# Notebook: redesigning a minibinder against the RelE toxin

The target is the addiction module toxin RelE from Bacteria, the toxin half of a toxin–antitoxin pair. The binder is a 68-residue minibinder.

Target sequence: MYEAIFYDDPETGREPVREYLKGLGDRISGYIYGILLHIESNGQLPGFPLASHVEGAIWELRFHKQGIYPRILYATVVGARLILLEGFTKTTRETPDKHKKAAKNRLAEFLKRSENQKSLAKESKRHGKSKKKK

Starting binder sequence: DLEAAFDSALRFLDGLNGPSVVAREAKKFLRRLYDEYRNSGGKDEDDDDLDDIKAFIAMIEKIAASRQ

Modelled complex:
């Protein structure tokens, strides 16, 4: 069983992914929350085409609903947890560098917290290694 | 009936209670969908909105079954 966790800014308490989803409206956000609930209950990490490797330990969840292409950047952390780092609506073919940078900075901050040191799961790293030819 | 399906889905999400933020948000979404449907006087019965509600409930019921 997995748990999806919203990254929370340590200074403001804001949760960027939660705010992003709220901005999509009830239909699209409800659809995404249903899929997240399925990931939590499934007991397995999400795989292609729902999930794809982006860079380093950063992965993305890929959604499509009503002509909209939401993306959620995440990493897998120990204790069967997915930390949701950045949300955006894809308008280009590639993930913009600003979103990758935000996700990497947030993951780095999360891992520096004393309770989260060394919490990056090998499943996050292993997915990257298994896709080195991609 | 649709009301019974809503109640069943909400009870299942309550059973997942604990610290899951995703389950709480899914429950809020489901409640708002139901309130919206009731406020429309059932007009969504002939609309794609009703089909979306049923599909969401069916997804929750499938998740409940897969946890066996």

No laboratory measurements stand behind these notes: the structures and the binding outcomes are all computed predictions.

## The site

The modelled site lies mostly on target helices, with a smaller contribution from strands and loops. It is chemically mixed. R18, R27 and K65 bring positive charge, D26 and E40 negative charge. Y33, L36, L37 and F6 offer greasy or aromatic surface, and G30 and G34 leave places with no side chain at all.

The starting binder met this surface mainly with its helices 2 and 3. On helix 2, binder V22 lay against target Y33, L36, L37 and E40, E25 paired with R18, F29 covered D26, R27 and G30, and R32 paired with D26. On helix 3, D49 and D52 paired with R27, F56 and M59 sat over G34, and I63 reached L37, H38 and S41. This design was the first current lead.

## Step 1: V22D + E25L + D49Q

Three substitutions were made together. Binder V22 had filled a mostly greasy patch of the target (Y33, L36, L37) beside E40. E25 had formed a salt bridge with R18 and touched Y33, and D49 had formed one with R27.

As for V22D + E25L + D49Q, the binder was predicted to end up binding far worse, and the lead stayed as it was. The model did not settle on a trustworthy placement, so the new contacts cannot be read. A likely contributor is the negative charge of D22, put where a greasy side chain had been and close to E40, but the three changes were not separated.

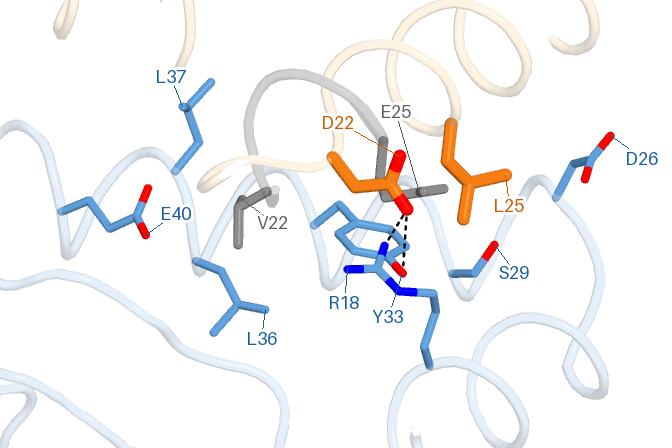
Binder V22D and E25L near target R18, D26, S29, Y33, L36, L37 and E40, with the old side chain in gray, the new one in orange and the target's residues in blue. Here and below, any dashes link polar atoms that lie close in one sampled model; the description keeps to bonds found in a majority of the models.

## Step 2: E25Q + K28R

Both substitutions were on helix 2 of the unchanged lead. E25 paired with target R18 and touched Y33; K28 sat near R18, positive beside positive.

Binding affinity following E25Q + K28R was predicted to be about unchanged, so neither was carried forward. Q25 kept its contact with Y33 but gave up the salt bridge, and R28 had no lasting contact. Elsewhere, the D52 pairing with R27 disappeared. The R18 salt bridge probably contributed little here, since a neutral side chain of similar size served as well.

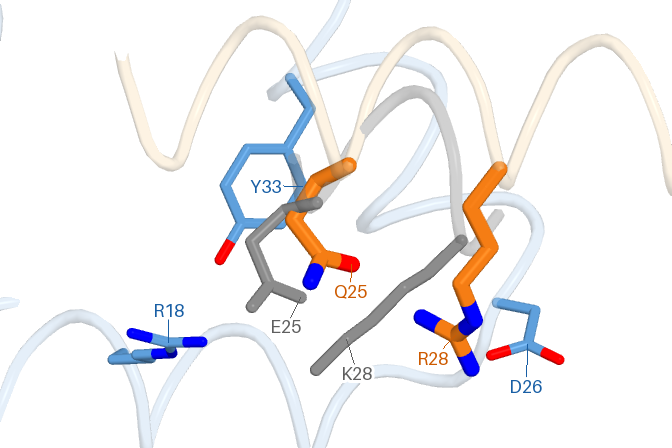
Binder E25Q and K28R near target R18, D26 and Y33.

## Step 3: V21T + F29Y + D49H

Binder V21, at the start of helix 2, rested on target F6. F29 covered D26, R27 and G30, and D49 held R27 by a salt bridge.

When introduced into this binder, V21T + F29Y + D49H was predicted to improve binding to the target, and the trio became the current lead. T21 touched R18 as well as F6, Y29 kept all three of its neighbors, and H49 exchanged the salt bridge for a hydrogen bond to R27. V22 also gained contact with F6. Tyrosine keeps the aromatic ring and adds a polar hydroxyl, which may suit the charged surroundings, though the gain cannot be assigned to any one change.

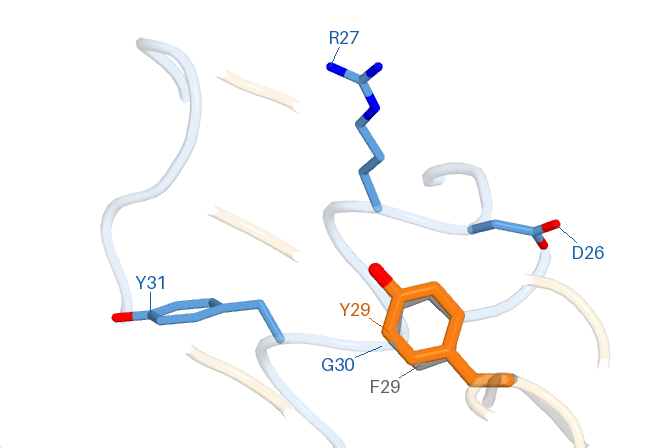
Binder F29Y near target D26, R27, G30 and Y31.

## Step 4: A23L + M59L

Binder A23 only grazed target L37. M59, on helix 3, lay against G34 and I35.

As for A23L + M59L, the binder was predicted to end up binding better, and both leucines were carried forward. L23 now made full contact with L37, while L59 touched G34 and H38. More greasy surface against L37 is a plausible reason, but the pair was tested only together.

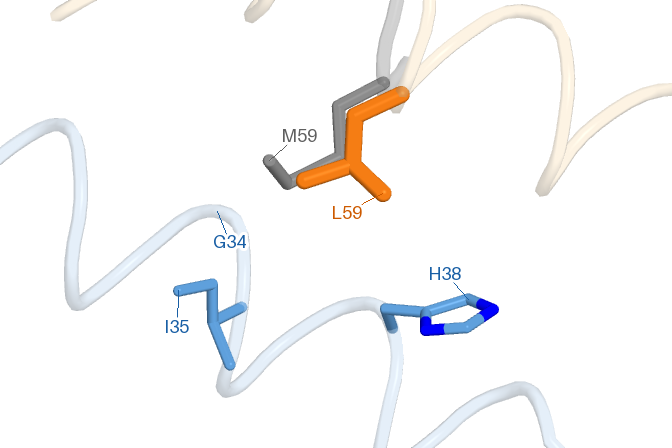
Binder M59L near target G34, I35 and H38.

## Step 5: T21F + L59Y

Binder T21 touched target F6 and R18; L59 touched G34 and H38. Both were replaced by larger aromatic residues.

Binding affinity following T21F + L59Y was predicted to be far lower, and the lead was kept. No dependable placement emerged, so there are no new contacts to interpret. Added bulk at one or both positions may have been hard to accommodate.

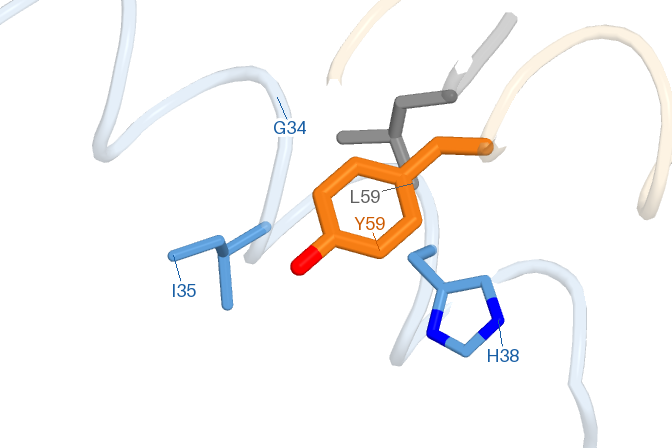
Binder L59Y near target G34, I35 and H38.

## Step 6: R24L + Y29L + K62P

Binder R24 sat near target R18 with the same charge. Y29 covered D26, R27 and G30, and K62 on helix 3 only brushed H38.

When introduced into this binder, R24L + Y29L + K62P was predicted to impair binding severely, and none was kept. L24 found no stable partner. L29 lost R27 but reached S29 and Y33, P62 still brushed H38, and V22 let go of Y33. Proline tends to disrupt helices, so K62P is one suspect; the loss of the aromatic ring at 29 is another.

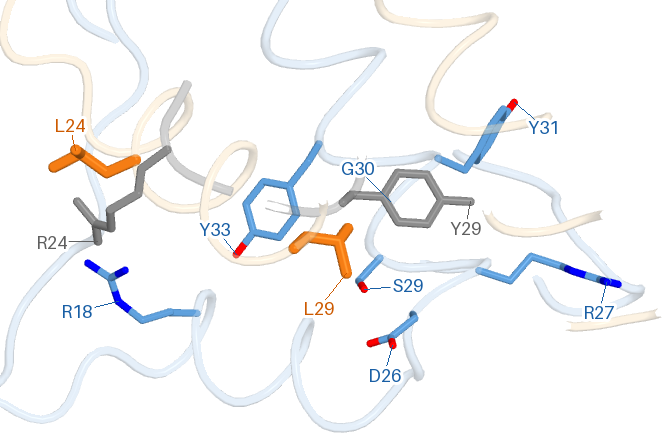
Binder Y29L and R24L near target R18, D26, R27, S29, G30, Y31 and Y33.

## Step 7: A26V

This was a single substitution. Binder A26, facing the target from helix 2, made only slight contact with Y33 and L37.

As for A26V, the binder was predicted to end up binding better, and V26 joined the lead. It made solid contact with both Y33 and L37, and K62 also closed on H38. Because nothing else changed, the predicted gain belongs to this substitution. The likely reason is that valine's larger greasy side chain fills space alanine left open.

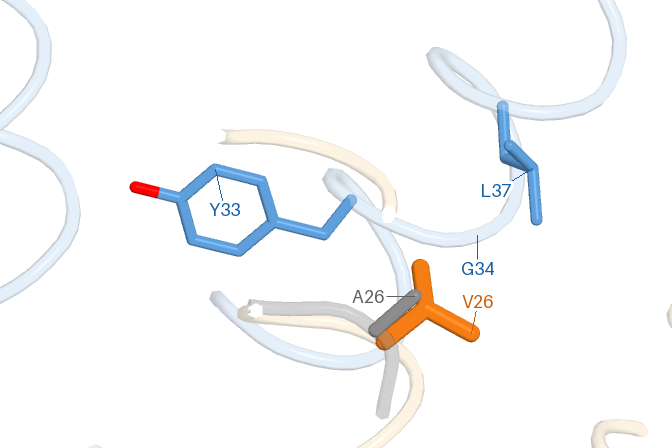
Binder A26V near target Y33, G34 and L37.

## Step 8: L13A + D52Y + I63L

Binder L13, on helix 1, just reached target L37. D52 formed salt bridges with R27 and K65, and I63 touched L37 and H38.

Binding affinity following L13A + D52Y + I63L was predicted to be far lower, and the lead stood. The modelled placement was again too uncertain to read. D52Y removed a negative charge facing two positive ones, a reasonable suspect that the other two changes keep from being proven.

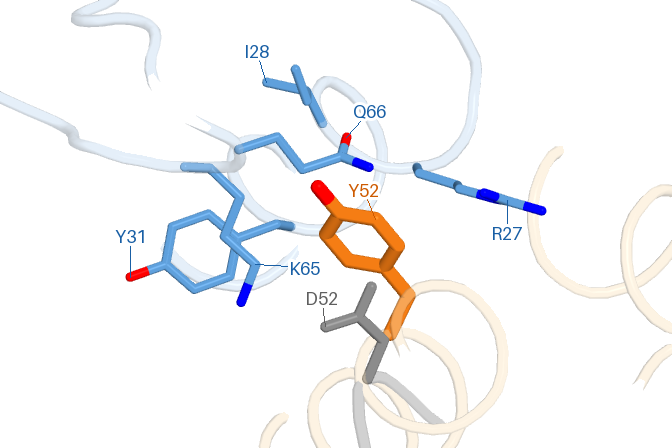
Binder D52Y near target R27, I28, Y31, K65 and Q66.

## Step 9: T21I + D52E + F56Q

Binder T21 touched target F6 and R18, D52 paired with R27 and K65, and F56 lay over G30, Y31 and G34.

When introduced into this binder, T21I + D52E + F56Q was predicted to impair binding, and the lead was retained. I21 kept its contacts and E52 kept R27 but not K65. Q56 was left with a faint touch on G30. The clearest contact loss was at 56, where a polar side chain replaced an aromatic ring.

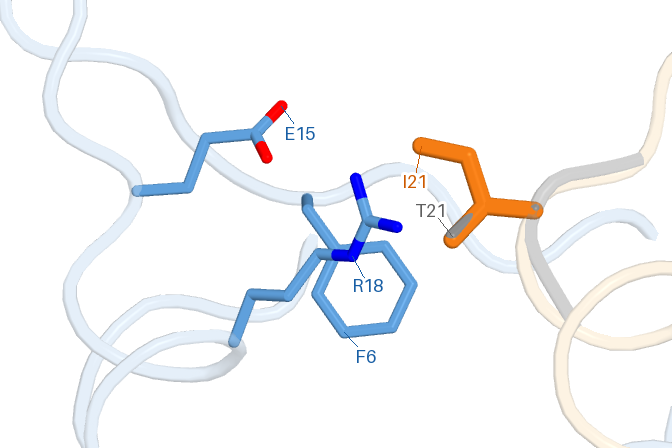
Binder T21I near target F6, E15 and R18.

## Step 10: R24M + L59Y + I63V

Binder R24 sat near target R18, L59 touched G34, I35 and H38, and I63 touched L37 and H38.

As for R24M + L59Y + I63V, the binder was predicted to end up binding far worse, so the lead did not change. M24 had no stable contact, Y59 held only I35, and V63 kept both partners. The contacts narrowed most at 59, where tyrosine may be too large or too polar, but M24 cannot be excluded.

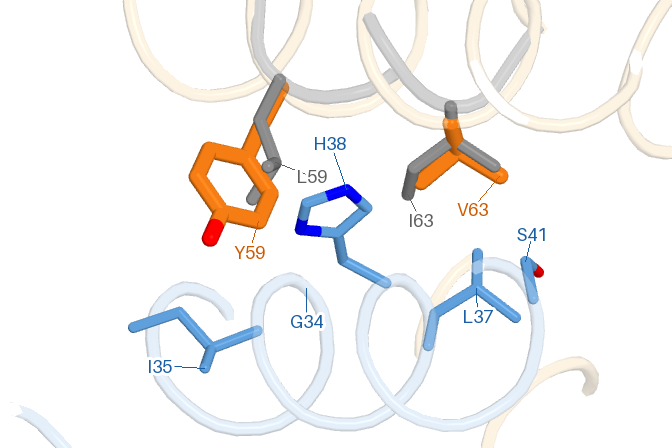
Binder L59Y and I63V near target G34, I35, L37, H38 and S41.

## Step 11: R24L + V26I + Y29M

Binder R24 was near target R18, V26 rested on Y33 and L37, and Y29 covered D26, R27 and G30.

Binding affinity following R24L + V26I + Y29M was predicted to be far lower, and all three were dropped. L24 again found no partner, and I26 kept both of its contacts. M29 shifted to S29, G30 and Y33, losing D26 and R27. T21, V22 and L23 each lost a contact too. Losing the ring at 29 may have mattered, although R24L was present here as well.

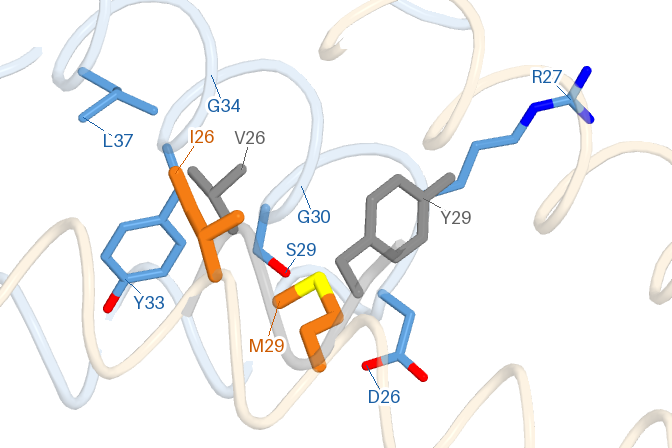
Binder Y29M and V26I near target D26, R27, S29, G30, Y33, G34 and L37.

## Step 12: K62D + A64K

Binder K62 lay against target H38. A64, also on helix 3, had no stable contact.

When introduced into this binder, K62D + A64K was predicted to have almost no effect on binding, and the lead remained. Neither D62 nor K64 held a target residue. The K62 contact with H38 therefore looks dispensable, unless the two changes offset each other.

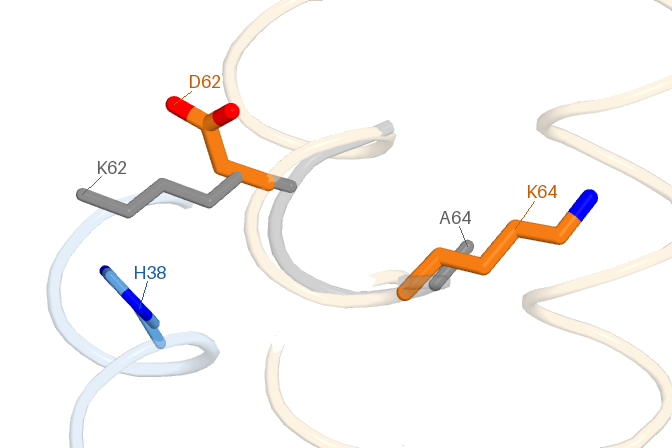
Binder K62D and A64K near target H38.

## Step 13: D52E + I63T + S66A

Binder D52 paired with target R27 and K65, I63 touched L37 and H38, and S66 had no stable contact.

As for D52E + I63T + S66A, the binder was predicted to end up binding better, and the trio became the current lead. E52 kept both salt bridges and lay more closely along K65. T63 kept both neighbors and added a hydrogen bond to H38, while A66 grazed H38, S41 and N42. The extra polar contact at 63 is a plausible help, but the three changes share the credit.

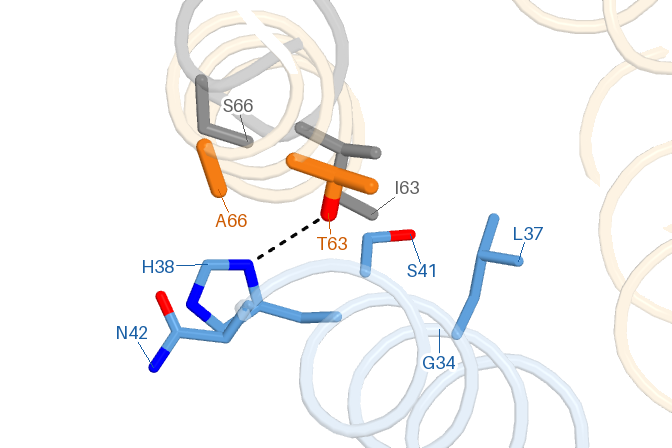
Binder I63T and S66A near target G34, L37, H38, S41 and N42.

## Step 14: T21I + R32K + D46S

Binder T21 touched target F6 and R18 and hydrogen-bonded to R18. R32 formed a salt bridge with D26, and D46, in a loop, touched nothing lasting.

Binding affinity following T21I + R32K + D46S was predicted to be about unchanged, so the lead was kept. I21 held F6 and R18 without the hydrogen bond, K32 touched D26 without the salt bridge, and S46 stayed free. Those two polar links seem to add little, barring compensation among the three.

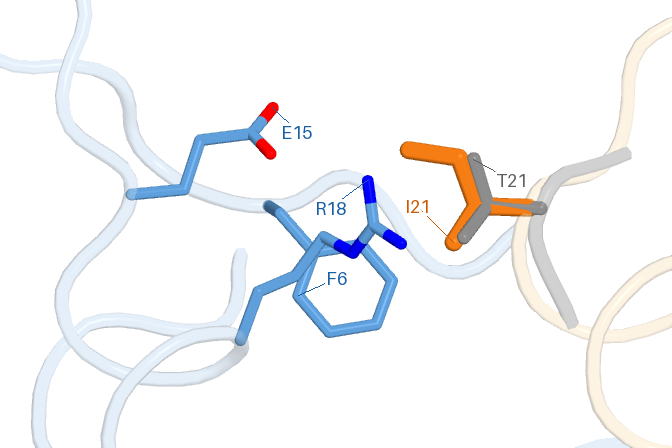
Binder T21I near target F6, E15 and R18.

## Step 15: E25K + R32Q + F56Y

Binder E25 lay on target Y33, R32 paired with D26, and F56 covered G30, Y31 and G34.

When introduced into this binder, E25K + R32Q + F56Y was predicted to have little effect on binding, and nothing was carried forward. K25 kept Y33 despite sitting near like-charged R18. Q32 hydrogen-bonded to D26. Y56 lost Y31 but gained a hydrogen bond to the backbone of G30. Keeping an aromatic ring at 56 probably helped preserve the fit.

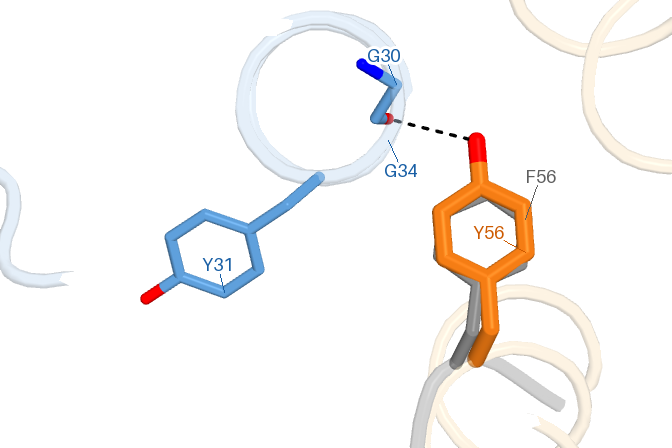
Binder F56Y near target G30, Y31 and G34.

## Step 16: L23E + E25Q + R32G

Binder L23 lay against target L37, E25 against Y33, and R32 paired with D26.

As for L23E + E25Q + R32G, the binder was predicted to end up binding about as well as before, and the lead stayed. E23 only skimmed L37, Q25 kept Y33, and G32 touched nothing. Binder L16 moved onto L37, which may have made up for part of the loss at 23.

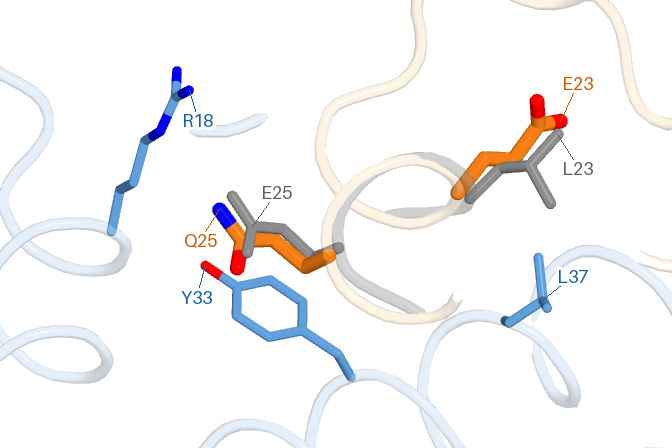
Binder E25Q and L23E near target R18, Y33 and L37.

## Step 17: E25F + F56A + L59Q

Binder E25 lay on target Y33, F56 over G30, Y31 and G34, and L59 against G34, I35 and H38.

Binding affinity following E25F + F56A + L59Q was predicted to be far lower, and the lead was kept. F25 touched R18 and Y33, but A56 touched nothing and Q59 lost H38. T21, V22 and Y29 each lost a contact as well. Emptying position 56 of its large ring is a likely contributor, not a proven sole cause.

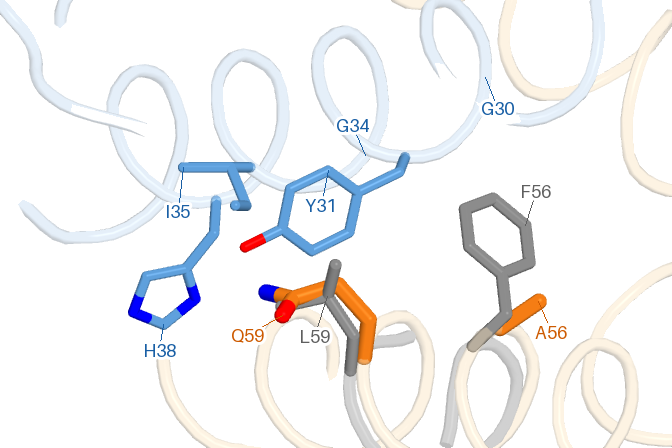
Binder L59Q and F56A near target G30, Y31, G34, I35 and H38.

## Step 18: E25I + R32K + E52I

Binder E25 lay on target Y33, R32 paired with D26, and E52 formed salt bridges with R27 and K65.

When introduced into this binder, E25I + R32K + E52I was predicted to impair binding, and the lead was retained. I25 kept Y33 and K32 kept its salt bridge, but I52 touched only R27. T21 lost R18 and F56 lost G34. The missing negative charge at 52 is the likeliest reason, with E25I still in doubt.

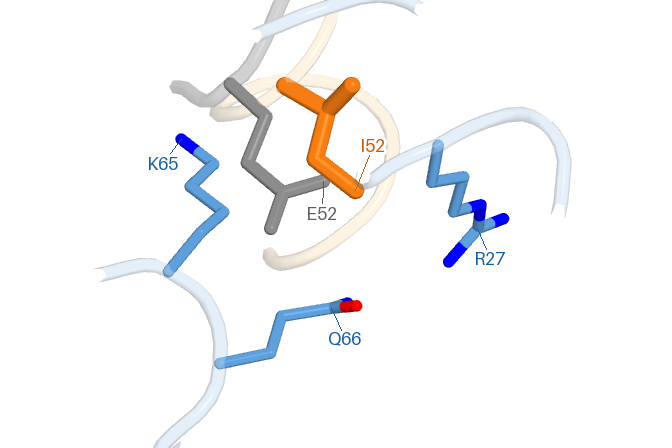
Binder E52I near target R27, K65 and Q66.

## Step 19: K62A

Another single substitution: binder K62 lay against target H38.

As for K62A, the binder was predicted to end up binding about as well as before, and the lead did not change. A62 only grazed H38. With nothing else altered, this suggests that the longer lysine contact adds little.

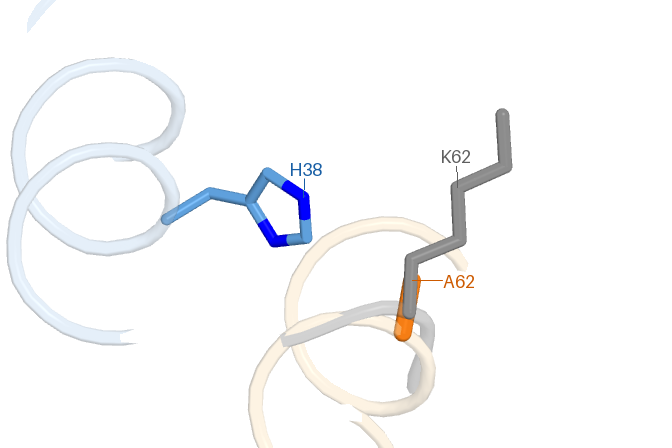
Binder K62A near target H38.

## The final design

The overall best was the lead set at step 13, carrying V21T, A23L, A26V, F29Y, D49H, D52E, M59L, I63T and S66A. It was predicted to bind far better than the starting design, with a confidently modelled interface.

Final binder sequence: DLEAAFDSALRFLDGLNGPSTVLREVKKYLRRLYDEYRNSGGKDEDDDHLDEIKAFIALIEKTAAARQ

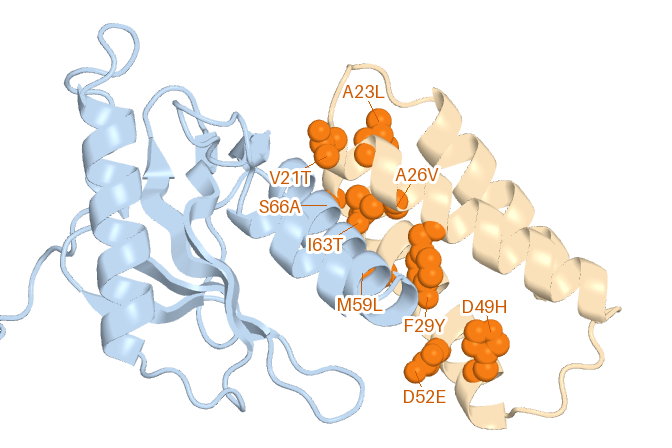
The whole final complex, with the target in pale blue, the binder in pale orange and the side chains that differ from the start as orange spheres.

## What this target wants from a binder

The predictions favor a greasy center on helix 2. V22 meets target F6, Y33, L36 and L37, and V26 meets Y33 and L37; A26V is the one gain traced to a single change. An acid at 22 is best avoided, though it was tried only in company. Leucine at 23 arrived with a gain, yet glutamate there was later tolerated alongside other changes.

Around that center, aromatic rings appear to matter. Position 29 did well as tyrosine over D26, R27 and G30, while leucine and methionine appeared only in much weaker combinations, each with R24 also replaced. Position 56 favors phenylalanine or tyrosine over G30 and G34; glutamine and alanine both came with losses. Position 59 favors leucine, with tyrosine and glutamine appearing only in much weaker sets.

Position 52 favors an acid facing R27 and K65. Glutamate featured in both a weaker and a stronger set, so its edge over aspartate is unsettled, but tyrosine and isoleucine came only with losses. At 63, threonine, touching L37 and H38, was part of a gain. At 21, threonine or isoleucine looks workable and phenylalanine risky.

Some contacts look optional. Positions 25 and 32 accepted several polar replacements, and 32 even glycine, without a clear predicted cost; greasy residues at 25 came only with losses. Position 62 tolerated alanine and, alongside A64K, aspartate, while proline is best avoided within the helix. The predictions therefore favor filling the greasy center, keeping the rings and the acid at 52, and spending less effort on salt bridges at the rim.